# Designing a minibinder for Vibrio phosphoglycolate phosphatase

The target is phosphoglycolate phosphatase from Vibrio. Its site comprises beta strands and neighbouring helices and loops, where a 79-residue minibinder lays its last strand. All structures and binding outcomes here are computed predictions, not measurements.

Target sequence: MIFYAQTGHKLSHLYANVKSTLTELKNAGFTLALVTNKPSKFVPEVLEQHGIDHFFSDVIGGDTFPNKKPDPMALNWLLEKHQLTAQQMLMVGDSKNDILAAKNVGCPSFGLTYGYNHGEPIADAGPDFVADDIAALLEVVLVSA

Starting binder: MTIKEKIIEAAKEIGLEDVTIRPQAKVEDNGEGTIFKKVGNKLILVAEVEYKKEDDEYIININLVELEIDFKFIALDIL

The predicted pose of the binder on its target:
């Protein structure tokens, strides 16, 4: 959880580089969706409070569909809605549920090391990329000259 | 052997090693898949796969491609 795990040190602080990374992705033309297992009723206020609600074309909570991550239902829905092949979508998350949902839908995954994962490193779930800072995502998805 | 393992073996026969194979999410007698290779910070689609189950055997077709994966969409869990 971006604020829960980090706000133990700084209340109301976005995890480092989240907003700037989302900004660069939007400016580069990416479409973004939020896919969380948290109840959907809590999500809009948190996004708005931190000024990041406008980045997402879709916001999917844990109760938006009958099945939540690691079930691939939400990710499959996004692929269909946006007419994507699985390789065109990257799943970014800090839990094994995120990595497993990506594997179950057949898309690549980017694991963040700062999430709680019951004492197991996110790398053990087998993400395609691993980093400790979301800004590293830019090196993966942006074309460098 | 699983279909994933059979596809890995077929890929090795044509020289595709150190690759990741992703069958589509549904597991059926017929299906499709993709084979990726990671080069630095990029994923390269190196093959598309089709498979069919006939008489307890899989027929696996691997179509070589060389296409850098350009992501269009990012799904995130940052809450």
């Amino acid at each position: 959880m971006i604020f829960y795990a980090q706000t133990g040190h700084k209340l109301s602080h976005l995890y480092a580089n989240v907003k700037s990374t989302l900004t660069e992705l939007k400016n580069a033309g990416f479409t973004l969706a939020l896919v969380t297992n948290k109840p959907s009723k809590f999500v809009p206020e948190v996004l708005e409070q931190h000024g990041i609600d406008h980045f997402f074309s879709d916001v999917i909570g844990g109760d938006t569909f009958p099945n939540k991550k690691p079930d691939p239902m939400a990710l499959n829905w996004l692929l269909e809605k946006h007419q994507l092949t699985a390789q065109q979508m990257l799943m970014v998350g800090d839990s094994k549920n995120d990595i497993l949902a990506a594997k179950n839908v057949g898309c690549p995954s980017f694991g963040l090391t700062y999430g709680y994962n019951h004492g197991e490193p996110i790398a053990d779930a087998g993400p395609d990329f691993v980093a400790d800072d979301i800004a590293a995502l830019l090196e993966v998805v942006l074309v460098s000259a | 052997m699983t279909i994933k393992e059979k596809i890995i073996e077929a890929a090795k026969e044509i020289g595709l090693e150190d690759v990741t194979i992703r069958p589509q999410a549904k597991v059926e007698d017929n299906g499709e898949g993709t084979i990726f290779k990671k080069v630095g910070n990029k994923l390269i689609l190196v093959a598309e796969v089709e498979y069919k189950k006939e008489d307890d055997e899989y027929i696996i077709n691997i179509n070589l491609v060389e296409l850098e994966i350009d992501f269009k969409f990012i799904a995130l869990d940052i809450l």

Each trial makes swaps in the baseline, the best binder so far. Swaps carry forward only when a new baseline is declared.

## The pairing strand and its surroundings

Trial 1. Binder K38 touches target D128 and F129; binder L76 rests against target L32 and V92. True or false: K38W with L76N weakens binding?

Prediction: True, greatly. No reliable pose emerges. Polar asparagine may suit this greasy patch poorly, though tryptophan could share the blame.

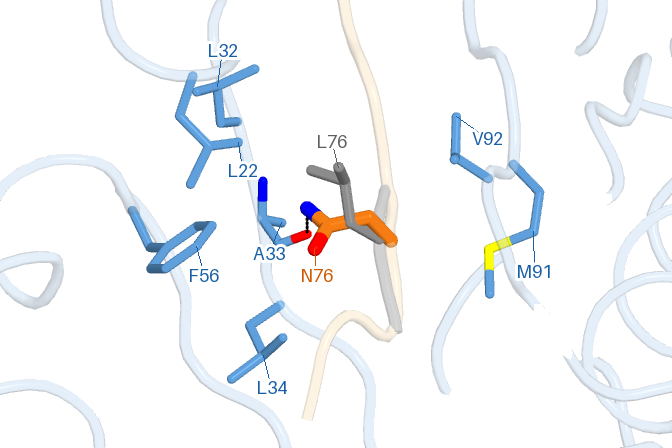
L76N, old side chain gray and new orange, with target L32 and V92 in blue. Here and below, any dashes link polar atoms that lie close in one sampled model; the description keeps to bonds found in a majority of the models.

Trial 2. Binder A25 touches target V105, while binder I3 and E28 lack lasting contacts. Is I3L with A25V and E28K worth pursuing?

Prediction: Not for binding, which is about unchanged. None of the new residues holds the target, suggesting that alanine's contact is dispensable.

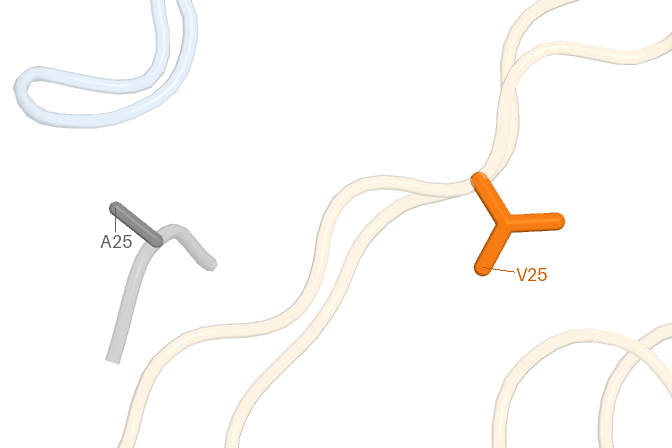
A25V, with the old binder overlaid on the new pose and no target residue nearby.

Trial 3. Binder D70 grazes target Q88, binder D77 salt-bridges target K69, and binder I78 meets target I2 and L34. Should D70T, D77H and I78W enhance or reduce affinity?

Prediction: Neither. Histidine hydrogen-bonds to target K69, D94 and D98, perhaps offsetting the lost salt bridge, while tryptophan moves to target I52.

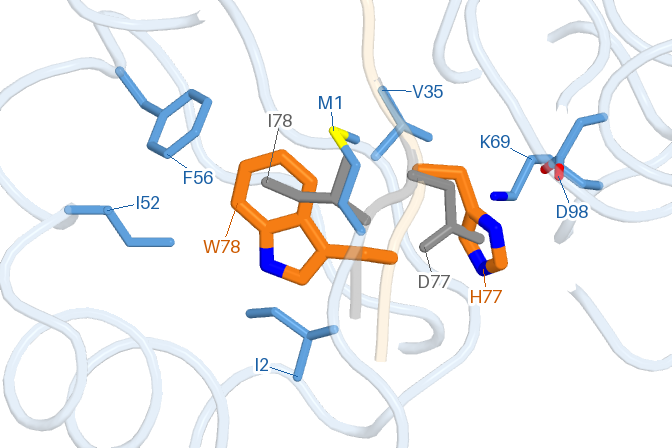
D77H and I78W with target I2, I52, K69 and D98.

Trial 4. Binder A25 meets target V105; binder E32 has no steady partner. True or false: A25V with E32S weakens binding?

Prediction: False; it binds about as well. Neither new residue engages the target, so both positions seem peripheral.

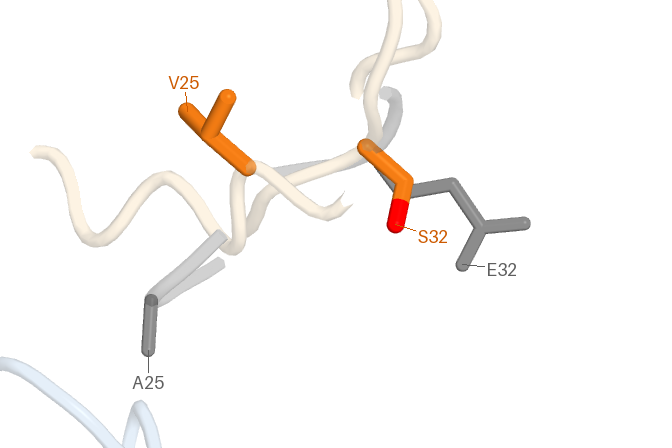
A25V and E32S, with the old binder overlaid on the new pose and no target residue nearby.

Trial 5. Binder F71, just before the strand, nestles among target M89, L90, P108 and V141; binder L76 meets target L32 and V92. Is F71Q with L76A worth pursuing?

Prediction: No, it binds worse, and its placement is uncertain. Both swaps remove hydrophobic surface, a plausible cause.

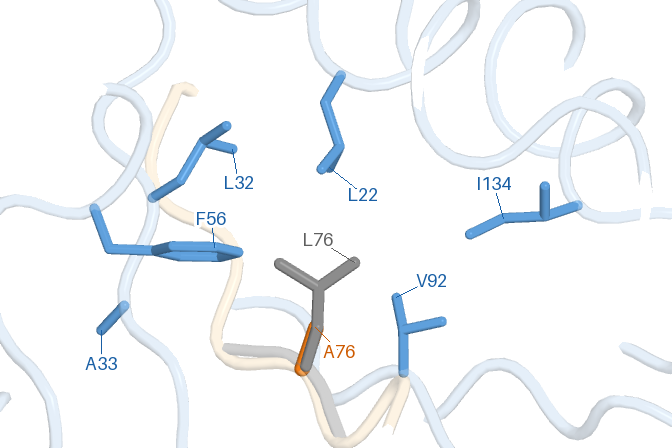
L76A with target L32, F56 and V92.

Trial 6. Binder Q24 and N41 only skim the target; binder F73 fills a pocket including target L78, H82, L84 and M89. Should Q24V, N41S and F73V raise or lower affinity?

Prediction: Neither. Binder V73 loses target A33 and L78 but keeps its backbone bonds, and serine bonds to target E139's backbone. The pocket apparently needs no aromatic ring.

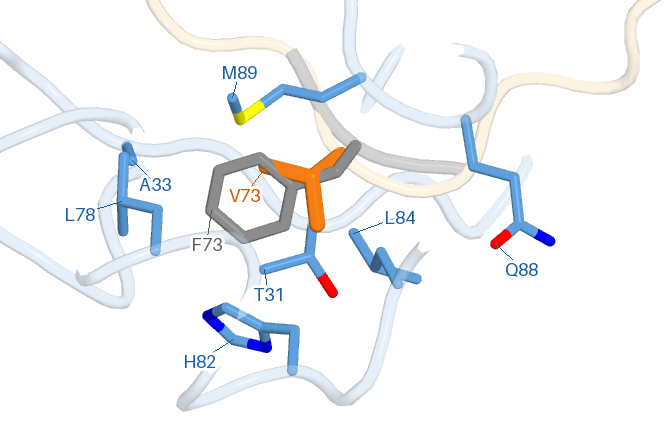
F73V with target T31, H82, L84 and M89.

Trial 7. Binder F73 occupies that pocket, binder L76 meets target L32 and V92, and binder L67 lacks a steady partner. True or false: L67K, F73L and I76's introduction by L76I weaken binding?

Prediction: False; binding improves, making this the new baseline. Binder L73 keeps most pocket contacts, while I76 exchanges target L32 for F56. These aliphatic shapes may fit better, though no swap is tested alone.

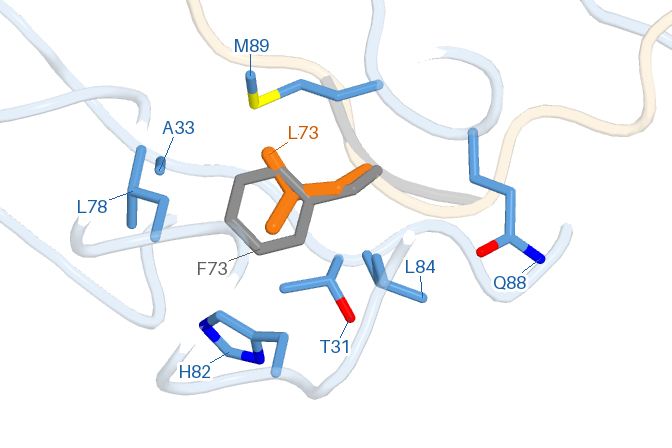
F73L with target L78, H82, L84 and M89.

## The pocket and flanking loops

Trial 8. Binder N41 hydrogen-bonds to target E139, binder L43 touches target P108 and F129, and binder A75 faces target M89 and M91. Is N41D with L43Y and A75V worth pursuing?

Prediction: No, it binds worse. Valine reaches target V35, L75 and L78, but the binder shifts, and its positions 38, 41 and 43 lose their former partners. Added bulk or repulsion between acids may be responsible.

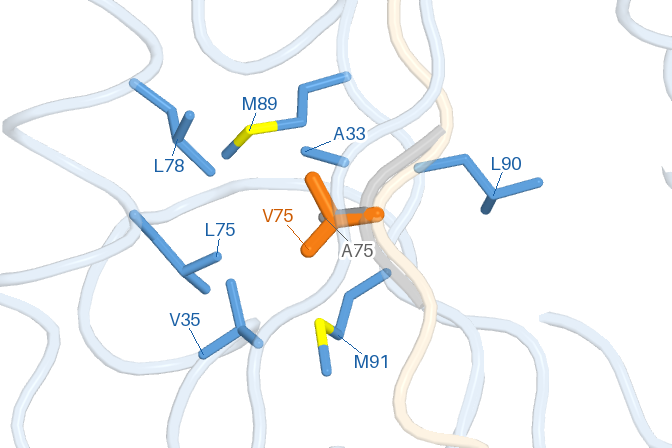
A75V with target V35, L75, M89 and M91.

Trial 9. Binder L43 lies against target P108 and F129; binder L73 sits in the pocket. Should L43Y with L73K enhance or reduce affinity?

Prediction: Reduce it sharply, leaving no dependable pose. Burying lysine's charge is probably costly, although tyrosine may contribute.

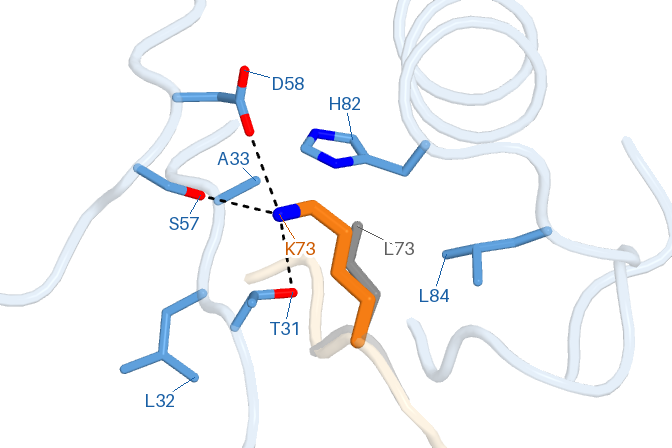
L73K with target T31, H82 and L84.

Trial 10. Binder R22 salt-bridges target D128, binder N41 bonds to target E139, and binder L73 fills the pocket. True or false: R22P, N41D and L73R weaken binding?

Prediction: True, by far, with no convincing placement. Charge in the pocket is again suspect, and proline may disrupt the binder's first strand.

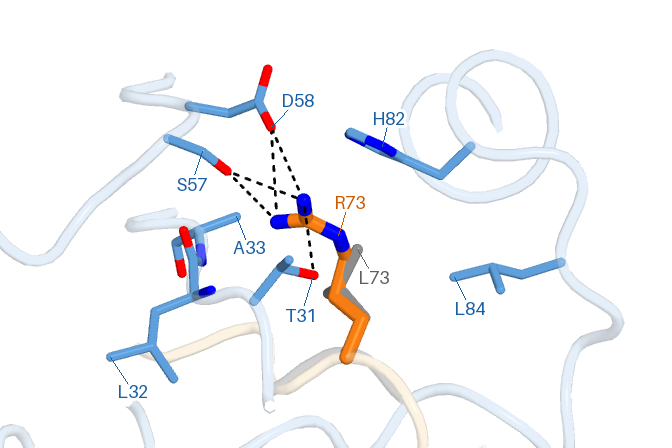
L73R with target T31, H82 and L84.

Trial 11. Binder L73 and A75 share a face of the strand, both touching target M89. Is L73Y with A75Q worth pursuing?

Prediction: No, it binds far worse, and the pose is unresolved. Since phenylalanine fits at 73, tyrosine's hydroxyl or glutamine's polar bulk seems likelier to blame than the ring.

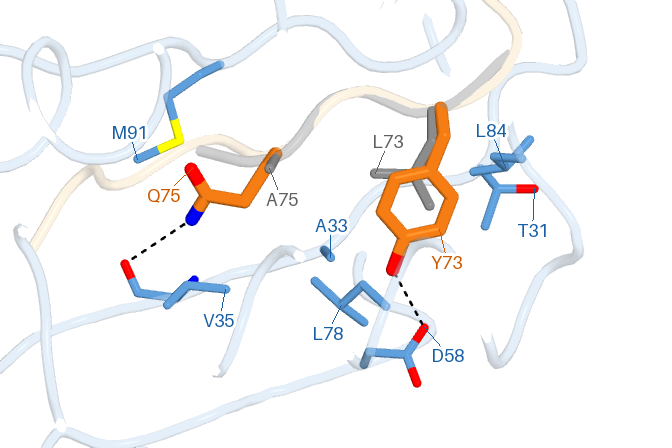
L73Y and A75Q with target L78, L84 and M91.

Trial 12. Binder K42 bonds to the target backbone at E139, V140 and L142; binder I69 grazes target Q87; binder F71's partners include target P108. Should K42M, I69N and F71L raise or lower affinity?

Prediction: Lower it. The binder repositions: asparagine bonds to target V141's backbone, leucine misses target P108, and methionine disengages. Losing lysine's hydrogen bonds may loosen this flank.

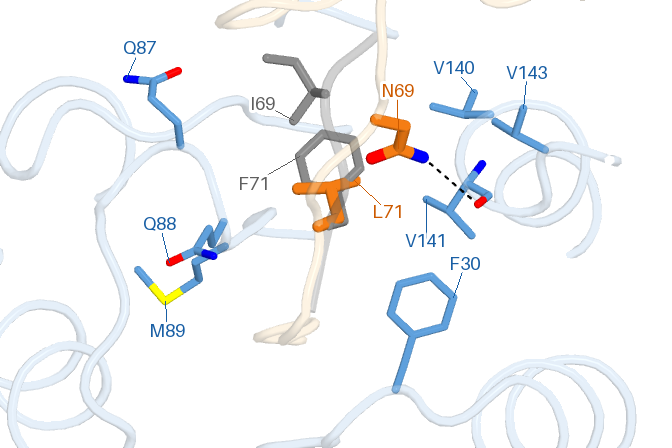
F71L and I69N with target Q88, M89 and V141.

Trial 13. Binder K72 leans on target L84 and Q88, and binder I74 on target F30, L32 and L90. True or false: K72H with I74R weakens binding?

Prediction: True, severely, and no trustworthy pose remains. Arginine's charge probably suits these nonpolar neighbours badly, though histidine's role cannot be separated.

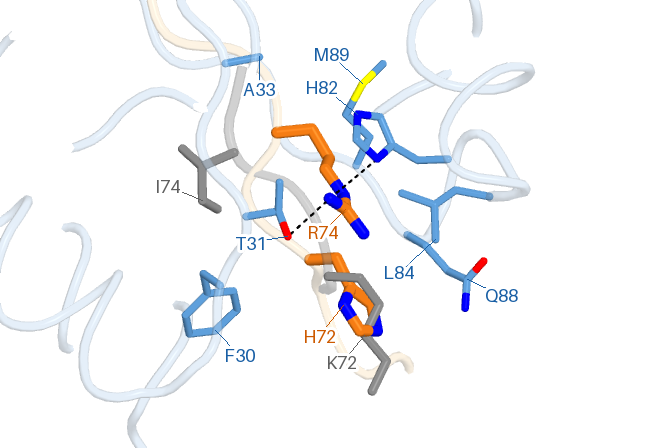
I74R and K72H with target F30, L84 and Q88.

## The tail, strand and outer rim

Trial 14. Binder D77 pairs with target K69 near the like-charged target D98; binder L79's contacts include target L34 and V43. Is D77S with L79I worth pursuing?

Prediction: Not for binding, which stays similar. Serine hydrogen-bonds to target K69 and D98, and isoleucine retains hydrophobic packing, apparently an even trade.

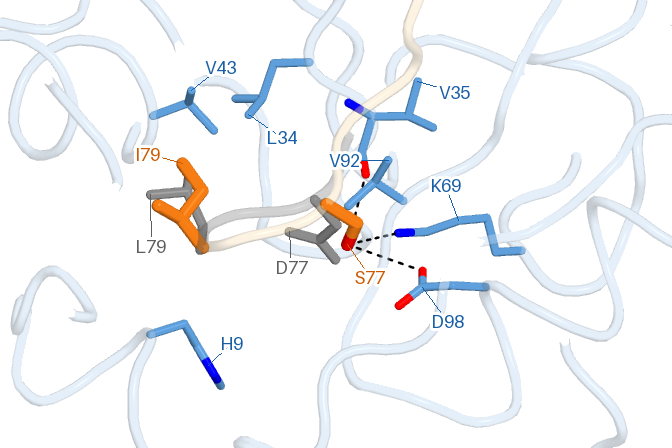
L79I and D77S with target L34, V43, K69 and D98.

Trial 15. On the binder's second strand, T34 and F36 touch target Q87, with threonine also hydrogen-bonding. Should T34A with F36L enhance or reduce affinity?

Prediction: Enhance it, giving a new baseline. Alanine still touches target Q87 without that bond, and leucine only brushes target Q87 and P108. These contacts do not explain the gain.

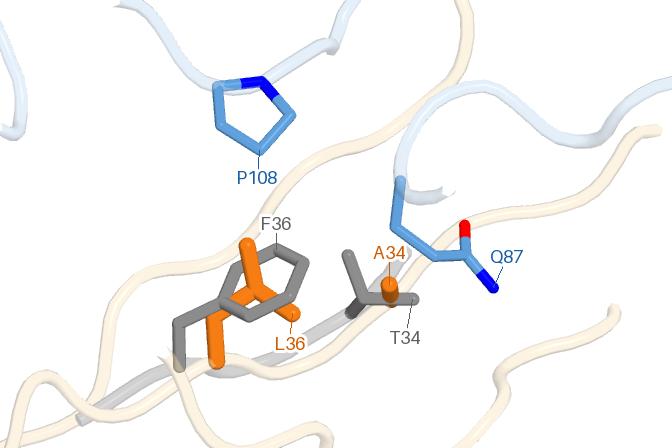
T34A and F36L with target Q87 and P108.

Trial 16. Binder L43 meets target P108 and F129; binder I74 meets target F30, L32 and L90. True or false: L43M with I74W weakens binding?

Prediction: True. Methionine keeps leucine's partners and tryptophan adds target L25, V92, L137 and V141, but binder K42 loses its bonds to the target backbone. The large ring may crowd the site.

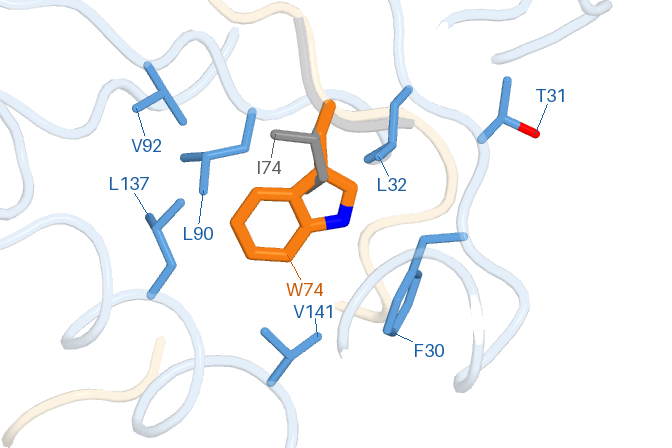
I74W with target F30, L32, L137 and V141.

Trial 17. Binder R22 salt-bridges target D128 and bonds to target C107's backbone; binder V27 lacks lasting contacts. Is R22H with V27G worth pursuing?

Prediction: Yes, it binds better and becomes the baseline. Histidine touches target G106 and hydrogen-bonds to target D128. It may fit this rim better, or glycine, still without a partner, may relax its loop.

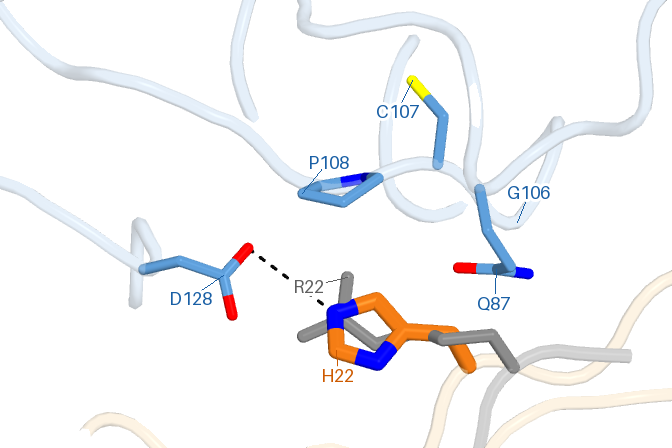
R22H with target G106, C107 and D128.

Trial 18. Binder D70 skims target Q88; binder L79 lies among target I2, L34, V43 and L47. Should D70H with L79P raise or lower affinity?

Prediction: Neither. Histidine stays marginal, and proline leaves the patch for target D94. Binder I78 picks up target V18 and F56, perhaps compensating.

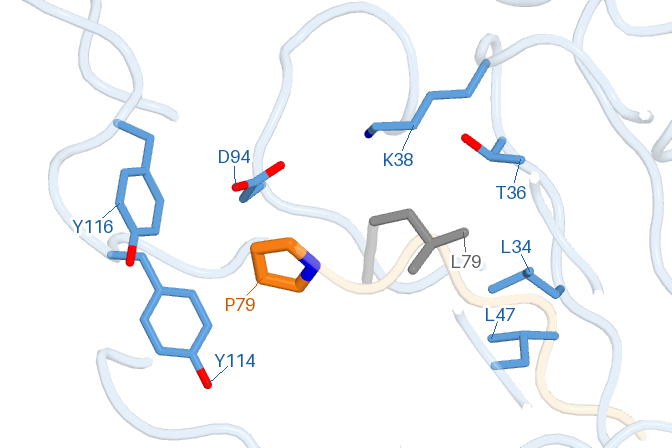
L79P with target L34, L47 and D94.

## The whole interface

The best design comes from trial 17. It carries R22H, V27G, T34A, F36L, L67K, F73L and L76I, and is predicted to bind far better than the start, with a confidently modelled interface.

Final binder: MTIKEKIIEAAKEIGLEDVTIHPQAKGEDNGEGAILKKVGNKLILVAEVEYKKEDDEYIININLVEKEIDFKLIAIDIL

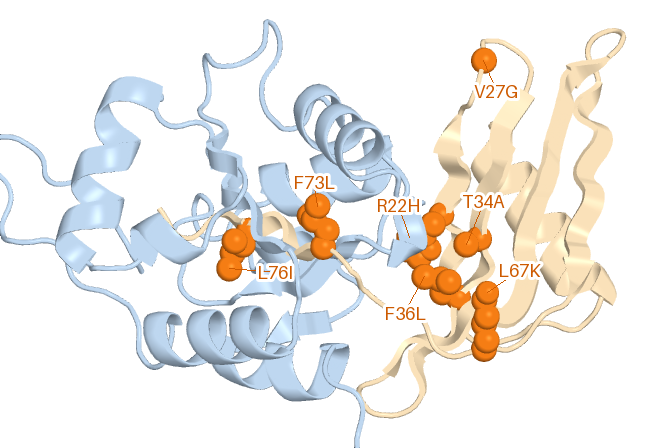
The final complex, target pale blue and binder pale orange, with changed side chains as orange spheres.

The predictions favor a binder whose residues 72 to 77 pair, backbone to backbone, between target stretches T31 to V35 and Q88 to V92. The preferred side chains in and beside this segment are hydrophobic: binder F71, L73, I74, a small A75, and I76. Around it, the favored design has binder H22, K38, N41 and K42 making hydrogen bonds, L43 covering target P108 and F129, and smaller residues at binder 34 and 36. Binder position 77 accepts several polar side chains, and the tail tolerates change.

Because swaps come in groups, individual blame is inferred. Still, the predictions argue against charged or polar side chains at binder 73 to 76, extra bulk at 43, 74 or 75, and trading away the rim's hydrogen bonds for more packing.